# Nanobody mutations at the surface of a DUF1858 protein

The target is a DUF1858 domain-containing protein from Lactobacillaceae.

Target sequence: MSQKVIDFEVPIHQLAQEYPDFVDIMYSIGFTKIKVPGMLNTVGKIINLKKGSKAMGIPQDKIAQAFEERGYELKNYDQ

Starting nanobody (numbered sequentially along the chain, as is the target): QVQLVESGGGLVQPGRSLRLSCAASGYEDFDLGMAWYRQAPGKQRELVASIIFGVLTEYADSVKGRFTISRDNGKNTVYLQMNSLKPEDTAVYYCNVLPGRYWGQGTQVTVSS

All structures and outcomes described here are computational predictions, and none comes from an experiment.

## Contacts across the CDR loops

Step 1 introduces F53L/P99V into the starting nanobody. F53 in CDR2 packs against target F31, K33, M39, I47, A55 and M56, while P99 in CDR3 rests on target G38 and T42. The modelled interaction gets stronger, and this variant becomes the current lead. L53 retains only target A55, but V99 reaches target T42, V43 and I46. Binder L56 trades target I47 for K54, and binder I52 and L98 leave target V43. Valine may suit this largely nonpolar patch better than proline, although the paired change cannot assign credit.

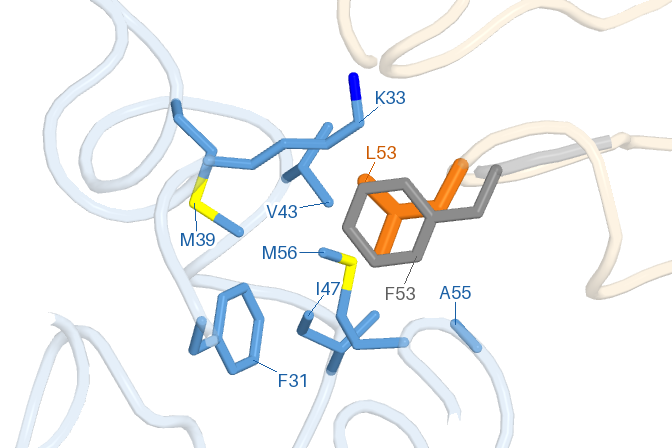
F53L is shown with the old side chain in gray, the new one in orange and target residues, including F31, M39, A55 and M56, in blue. In every panel, a dashed line is a polar contact in that particular model; the discussion ignores those that don't recur across predictions.

Step 2 tests L32F/I52N. In the current lead, L32 of CDR1 touches target M39 and I52 of CDR2 touches target I46. The variant is a poorer predicted binder and is dropped. It yields no reliable pose, so there are no new contacts to inspect. The phenyl ring could crowd its neighbors, or the polar asparagine could be a poor partner for an isoleucine.

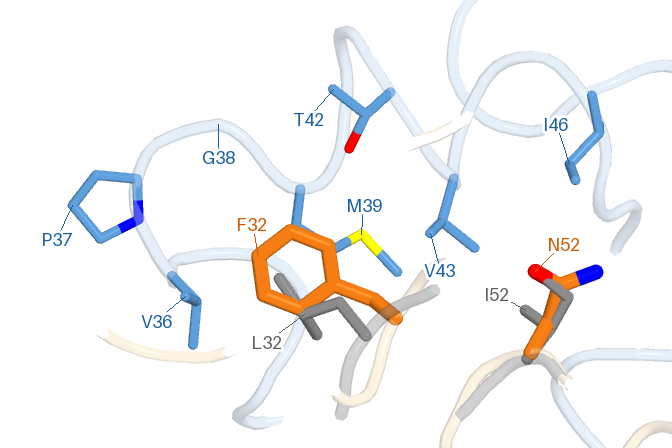
L32F/I52N is shown near target V36, M39, V43 and I46.

Step 3, E58Y, replaces a CDR2 glutamate that forms a salt bridge with target K51. Predicted binding is essentially unchanged, and the current lead stays. Y58 hydrogen-bonds to the same lysine and packs against target I46. Binder I52, L53 and V99 pick up target V43, M56 and G38, respectively, while V99 loses target T42 and V43 and L56 loses target K54. A hydrogen bond with added packing may roughly make up for the charge pair.

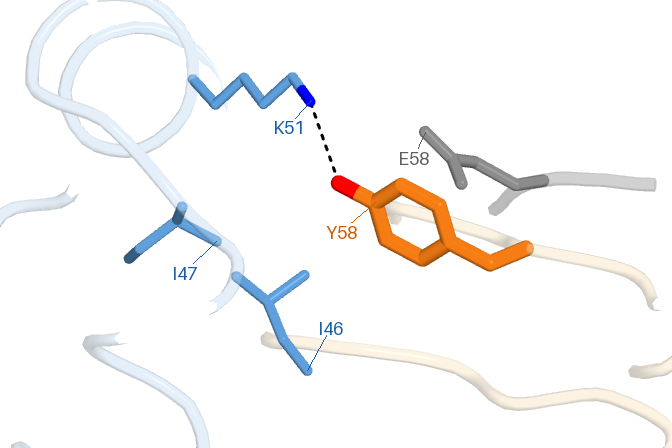
E58Y is shown beside target I46, I47 and K51.

In step 4, L98G removes a CDR3 side chain that lies against target T42. The result is a predicted loss, so leucine is retained. The complex cannot be modelled with confidence. Glycine gives up the packing and adds backbone freedom, which may loosen the loop that presents binder V99.

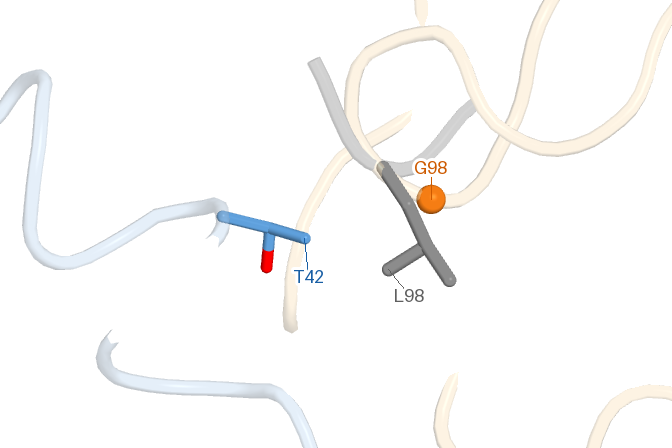
L98G is shown next to target T42.

## Around target I46 and A55

Step 5 makes G33Y in CDR1, where the glycine only grazes target V43. The modelled interface improves, and the mutation joins the current lead. Y33 packs against target I46, which binder I52 relinquishes, and binder L53 gains target F31, K33 and M56. The tyrosine is the only change, so the gain is its own. Its ring probably fills space that glycine leaves empty and may help seat CDR2.

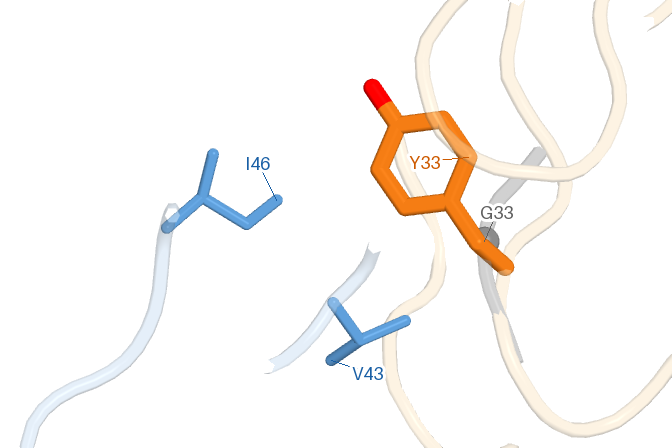
G33Y is shown with target V43 and I46.

Step 6 combines V55W/L98G. Binder V55 in CDR2 contacts target A55, and L98 contacts target T42. This pair is predicted to bind much worse and is discarded. W55 packs against target K54 and A55 and hydrogen-bonds to the A55 backbone, and binder E58 adds packing with target K51. However, G98 hardly reaches target T42, and binder L53 loses target F31, K33 and M39. Given step 4, the glycine is a likely contributor, while the effect of the tryptophan remains unresolved.

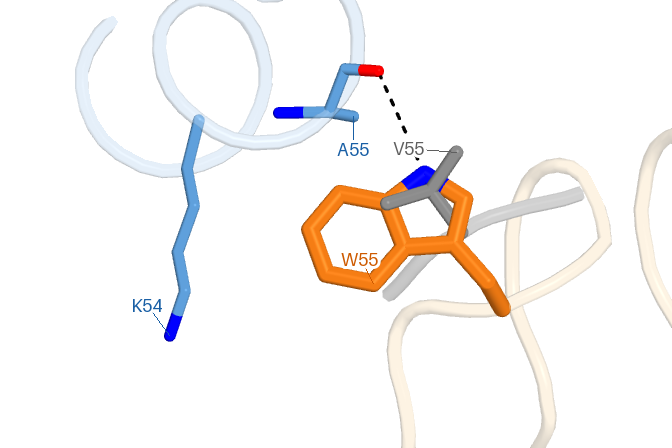
V55W is shown beside target K54 and A55.

Step 7 pairs G54K/V55W in CDR2. Binder G54 has no persistent target contact, and V55 again sits against target A55. The variant is a better predicted binder, and both mutations enter the current lead. Binder K54 and W55 each hydrogen-bond through their backbone to the backbone of target A55. W55 also packs against target A55 and M56, and binder L56 gains target A55. The new bonds involve main-chain atoms, so loop shape may matter more than the lysine's charge. The result also points toward L98G as the main liability in step 6.

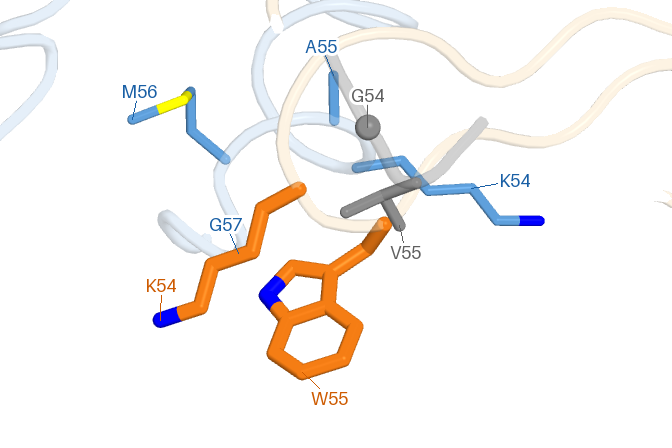
G54K/V55W is shown against target K54, A55, M56 and G57.

## CDR1 and the flank of CDR2

Step 8 applies L32F/L56I. Binder L32 now contacts target K33, V36 and M39, and L56 in CDR2 lies along target K51, K54 and A55. The modelled interface deteriorates sharply, leaving the current lead in place. No dependable binding geometry emerges. L32F also appears in step 2, which suggests that the ring fits poorly, but it is never tested alone. Isoleucine's branching near the backbone could also disturb CDR2.

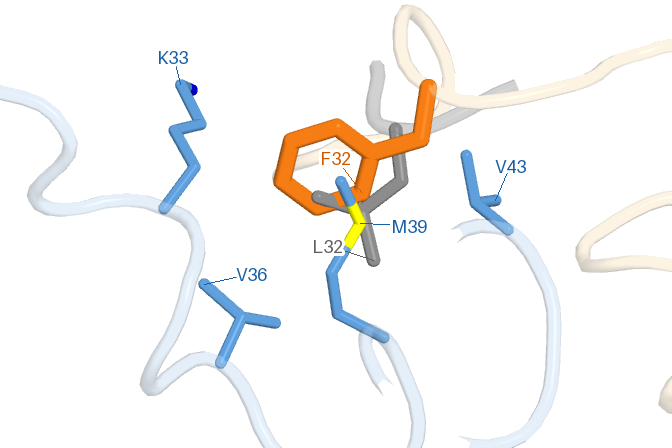
L32F is shown among target K33, V36, M39 and V43.

Step 9 examines D29M/L56M. D29 in CDR1 touches target V36, and L56 has the same partners as in step 8. A large predicted loss follows, and neither mutation is kept. Again the pose is too uncertain to interpret. Both replacements of L56 occur in much weaker predicted binders, hinting that leucine's shape matters, though each comes with another mutation.

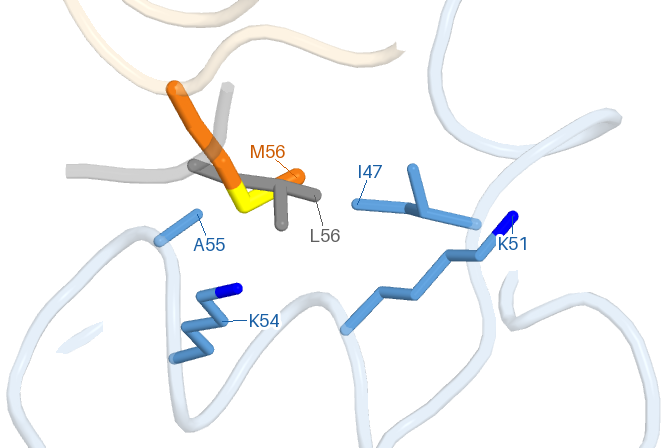
L56M is shown near target I47, K51, K54 and A55.

In step 10, D29E/D31E lengthens two acidic CDR1 side chains. D29 rests on target V36, and D31 forms a salt bridge with target K33. The modelled interaction is about as strong as before, so the aspartates remain. E31 preserves the bridge, while E29 keeps target V36 and also pairs with target K33. An extra charge pair may be worth little when the lysine already has a partner.

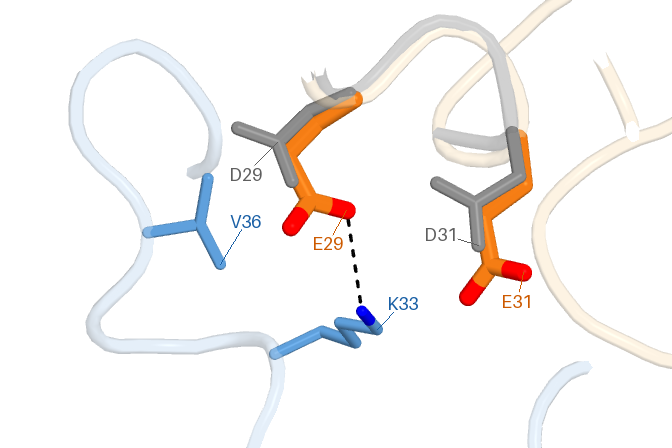
D29E/D31E is shown with target K33 and V36.

## The CDR2 turn and its neighbors

Step 11, L53F, restores the starting residue at a site where leucine contacts target K33, M39, A55 and M56. The modelled interaction gets much weaker, and leucine stays. F53 keeps target K33, A55 and M56 but not M39. Binder I52 loses target I47, and W55 loses its backbone bond to target A55, although binder D29 gains a salt bridge with target K33. The rigid ring seems to displace the surrounding loop. This isolates an advantage for leucine in the current lead, without proving one in step 1.

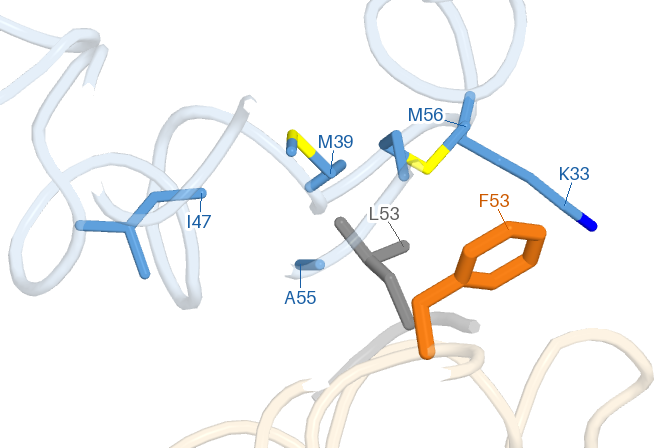
L53F is shown among target K33, M39, I47, A55 and M56.

Step 12 introduces D29V/K54L. Binder D29 touches target V36, and binder K54 bonds to the backbone of target A55. The variant is predicted to bind worse and is set aside. V29 only brushes target V36 and P37. L54 keeps the backbone bond and adds packing with target M56, while binder L53 loses target M39. The bond evidently does not require lysine. Looser packing or the removal of charged groups could explain the loss, but the mutations cannot be separated.

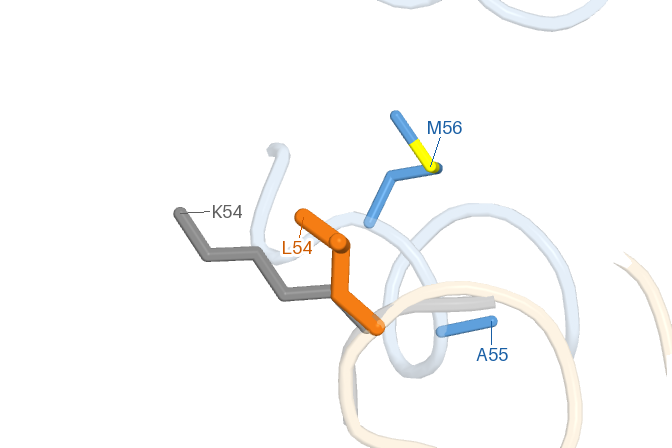
K54L is shown beside target A55 and M56.

Step 13 tests I52T/L98F. Binder I52 packs against target I47, whereas L98 now makes only marginal contact with target T42. The variant is a far poorer predicted binder and is not adopted. It has no trustworthy pose. Like asparagine in step 2, threonine puts a polar group into a nonpolar contact. Phenylalanine may separately distort CDR3, so the cause remains open.

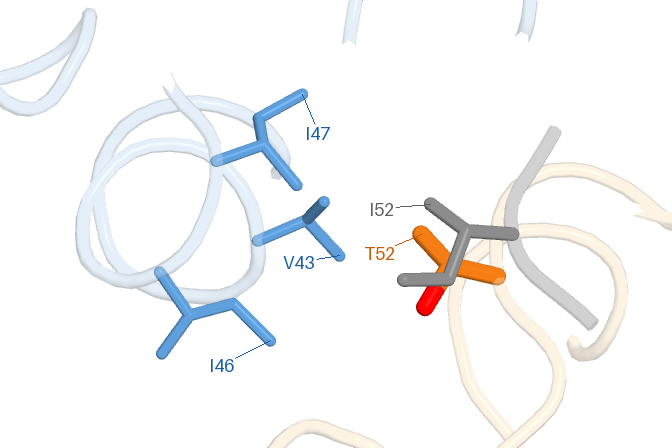
I52T is shown near target V43, I46 and I47.

In step 14, L53Y replaces the leucine that touches target K33, M39, A55 and M56. The predicted loss is large, and the current lead is unchanged. Y53 keeps these partners except M39, binder I52 loses target I47, and W55 loses target M56. A salt bridge between binder D29 and target K33 appears, as in step 11. The similar behavior of phenylalanine and tyrosine suggests that the ring itself is the obstacle.

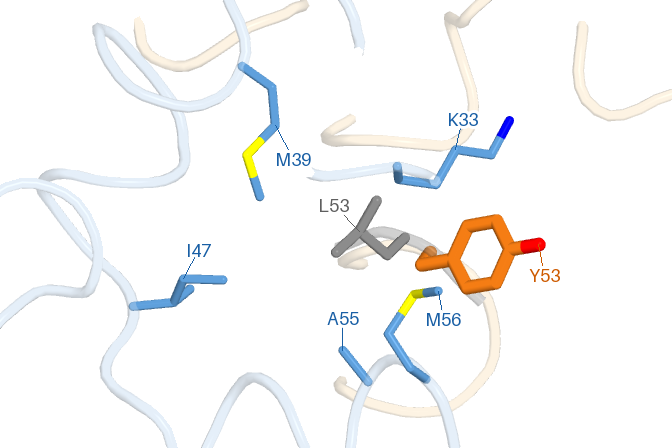
L53Y is shown among target K33, M39, I47, A55 and M56.

Step 15 returns two positions to their starting residues with W55V/V99P. Binder W55 packs against target A55 and M56 and bonds to the A55 backbone, while V99 covers target T42, V43 and I46. Predicted binding is much worse, so both reversions are rejected. V55 keeps only its packing with target A55, and P99 loses target V43. In CDR1, D29 leaves target V36, and both the D31 salt bridge and the L32 contact with target K33 disappear. These distant losses suggest that the whole nanobody shifts, though neither mutation can be singled out.

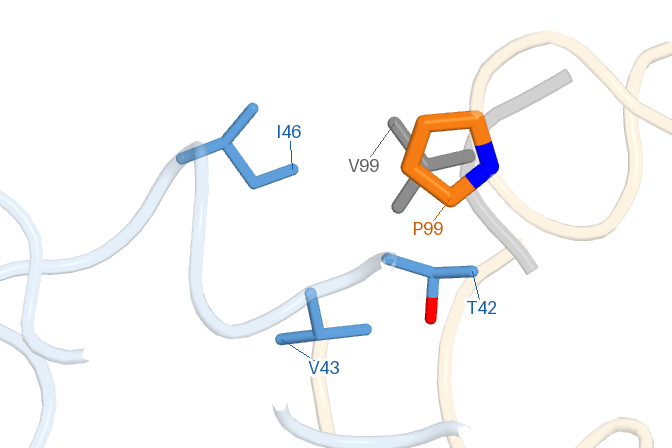
V99P is shown against target T42, V43 and I46.

Step 16, W55A, trims the tryptophan that packs against target A55 and M56 and bonds to the A55 backbone. The modelled interface deteriorates, and tryptophan is kept. The alanine preserves the backbone bond but loses the packing, while binder D29 gains a salt bridge with target K33. The indole therefore appears to contribute through its nonpolar surface, beyond what the main chain supplies.

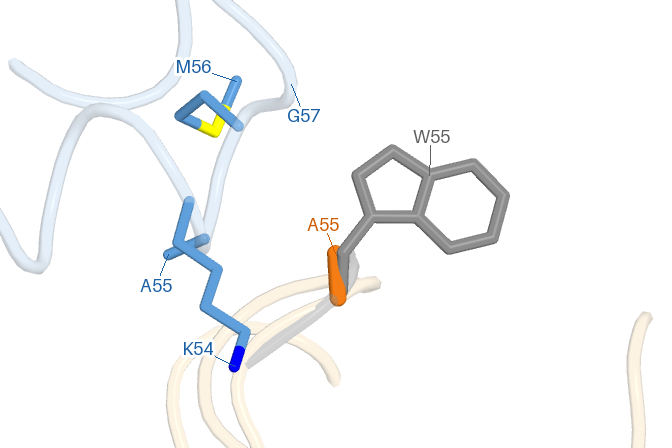
W55A is shown near target K54, A55, M56 and G57.

Step 17 makes K54G/E58K. Binder K54 bonds to the backbone of target A55, and E58 pairs with target K51. The modelled interaction weakens greatly, and the current lead stands. No credible pose is obtained. Lysine at position 58 would face a like charge, a conflict that the neutral tyrosine of step 3 avoids. Glycine may also relax the CDR2 turn.

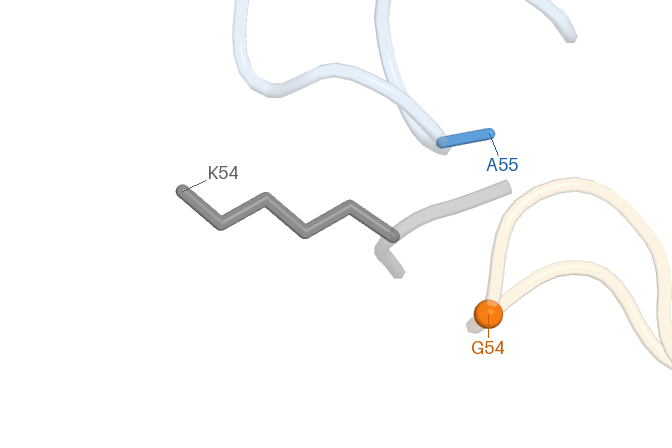
K54G is shown next to target A55.

## The resulting complex

The best design is the variant from step 7, which carries G33Y/F53L/G54K/V55W/P99V. It is a far better predicted binder than the starting nanobody, and its modelled interface is moderately confident.

Final sequence: QVQLVESGGGLVQPGRSLRLSCAASGYEDFDLYMAWYRQAPGKQRELVASIILKWLTEYADSVKGRFTISRDNGKNTVYLQMNSLKPEDTAVYYCNVLVGRYWGQGTQVTVSS

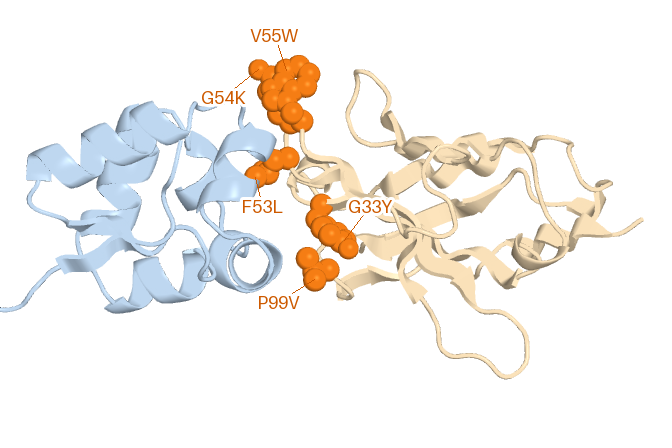
The final complex is shown with the target in pale blue, the binder in pale orange and side chains that differ from the start as orange spheres.

## What the predictions favor for this target

The predictions favor nonpolar coverage of target M39, T42, V43, I46, I47, A55 and M56. Single mutations give the clearest support to a large ring at binder position 33, leucine at 53, tryptophan at 55 and leucine over glycine at 98, despite that residue's slight final contact. Valine at 99, isoleucine at 52 and leucines at 32 and 56 also appear suitable, but that evidence comes from paired changes.

Polar contacts complete the modelled interface. Binder positions 54 and 55 engage the backbone of target A55, which seems to call for the right loop shape. Target K33 pairs with either aspartate or glutamate at position 31, and target K51 accepts glutamate or tyrosine at 58. An additional salt bridge to target K33 never accompanies a predicted gain.

In this design, the predictions argue most directly against phenylalanine or tyrosine at 53, alanine at 55 and glycine at 98. With less certainty, they disfavor polar residues at 52, phenylalanine at 32 or 98, nonpolar residues at 29, replacement of L56, glycine at 54, proline at 99 and a positive charge facing target K51.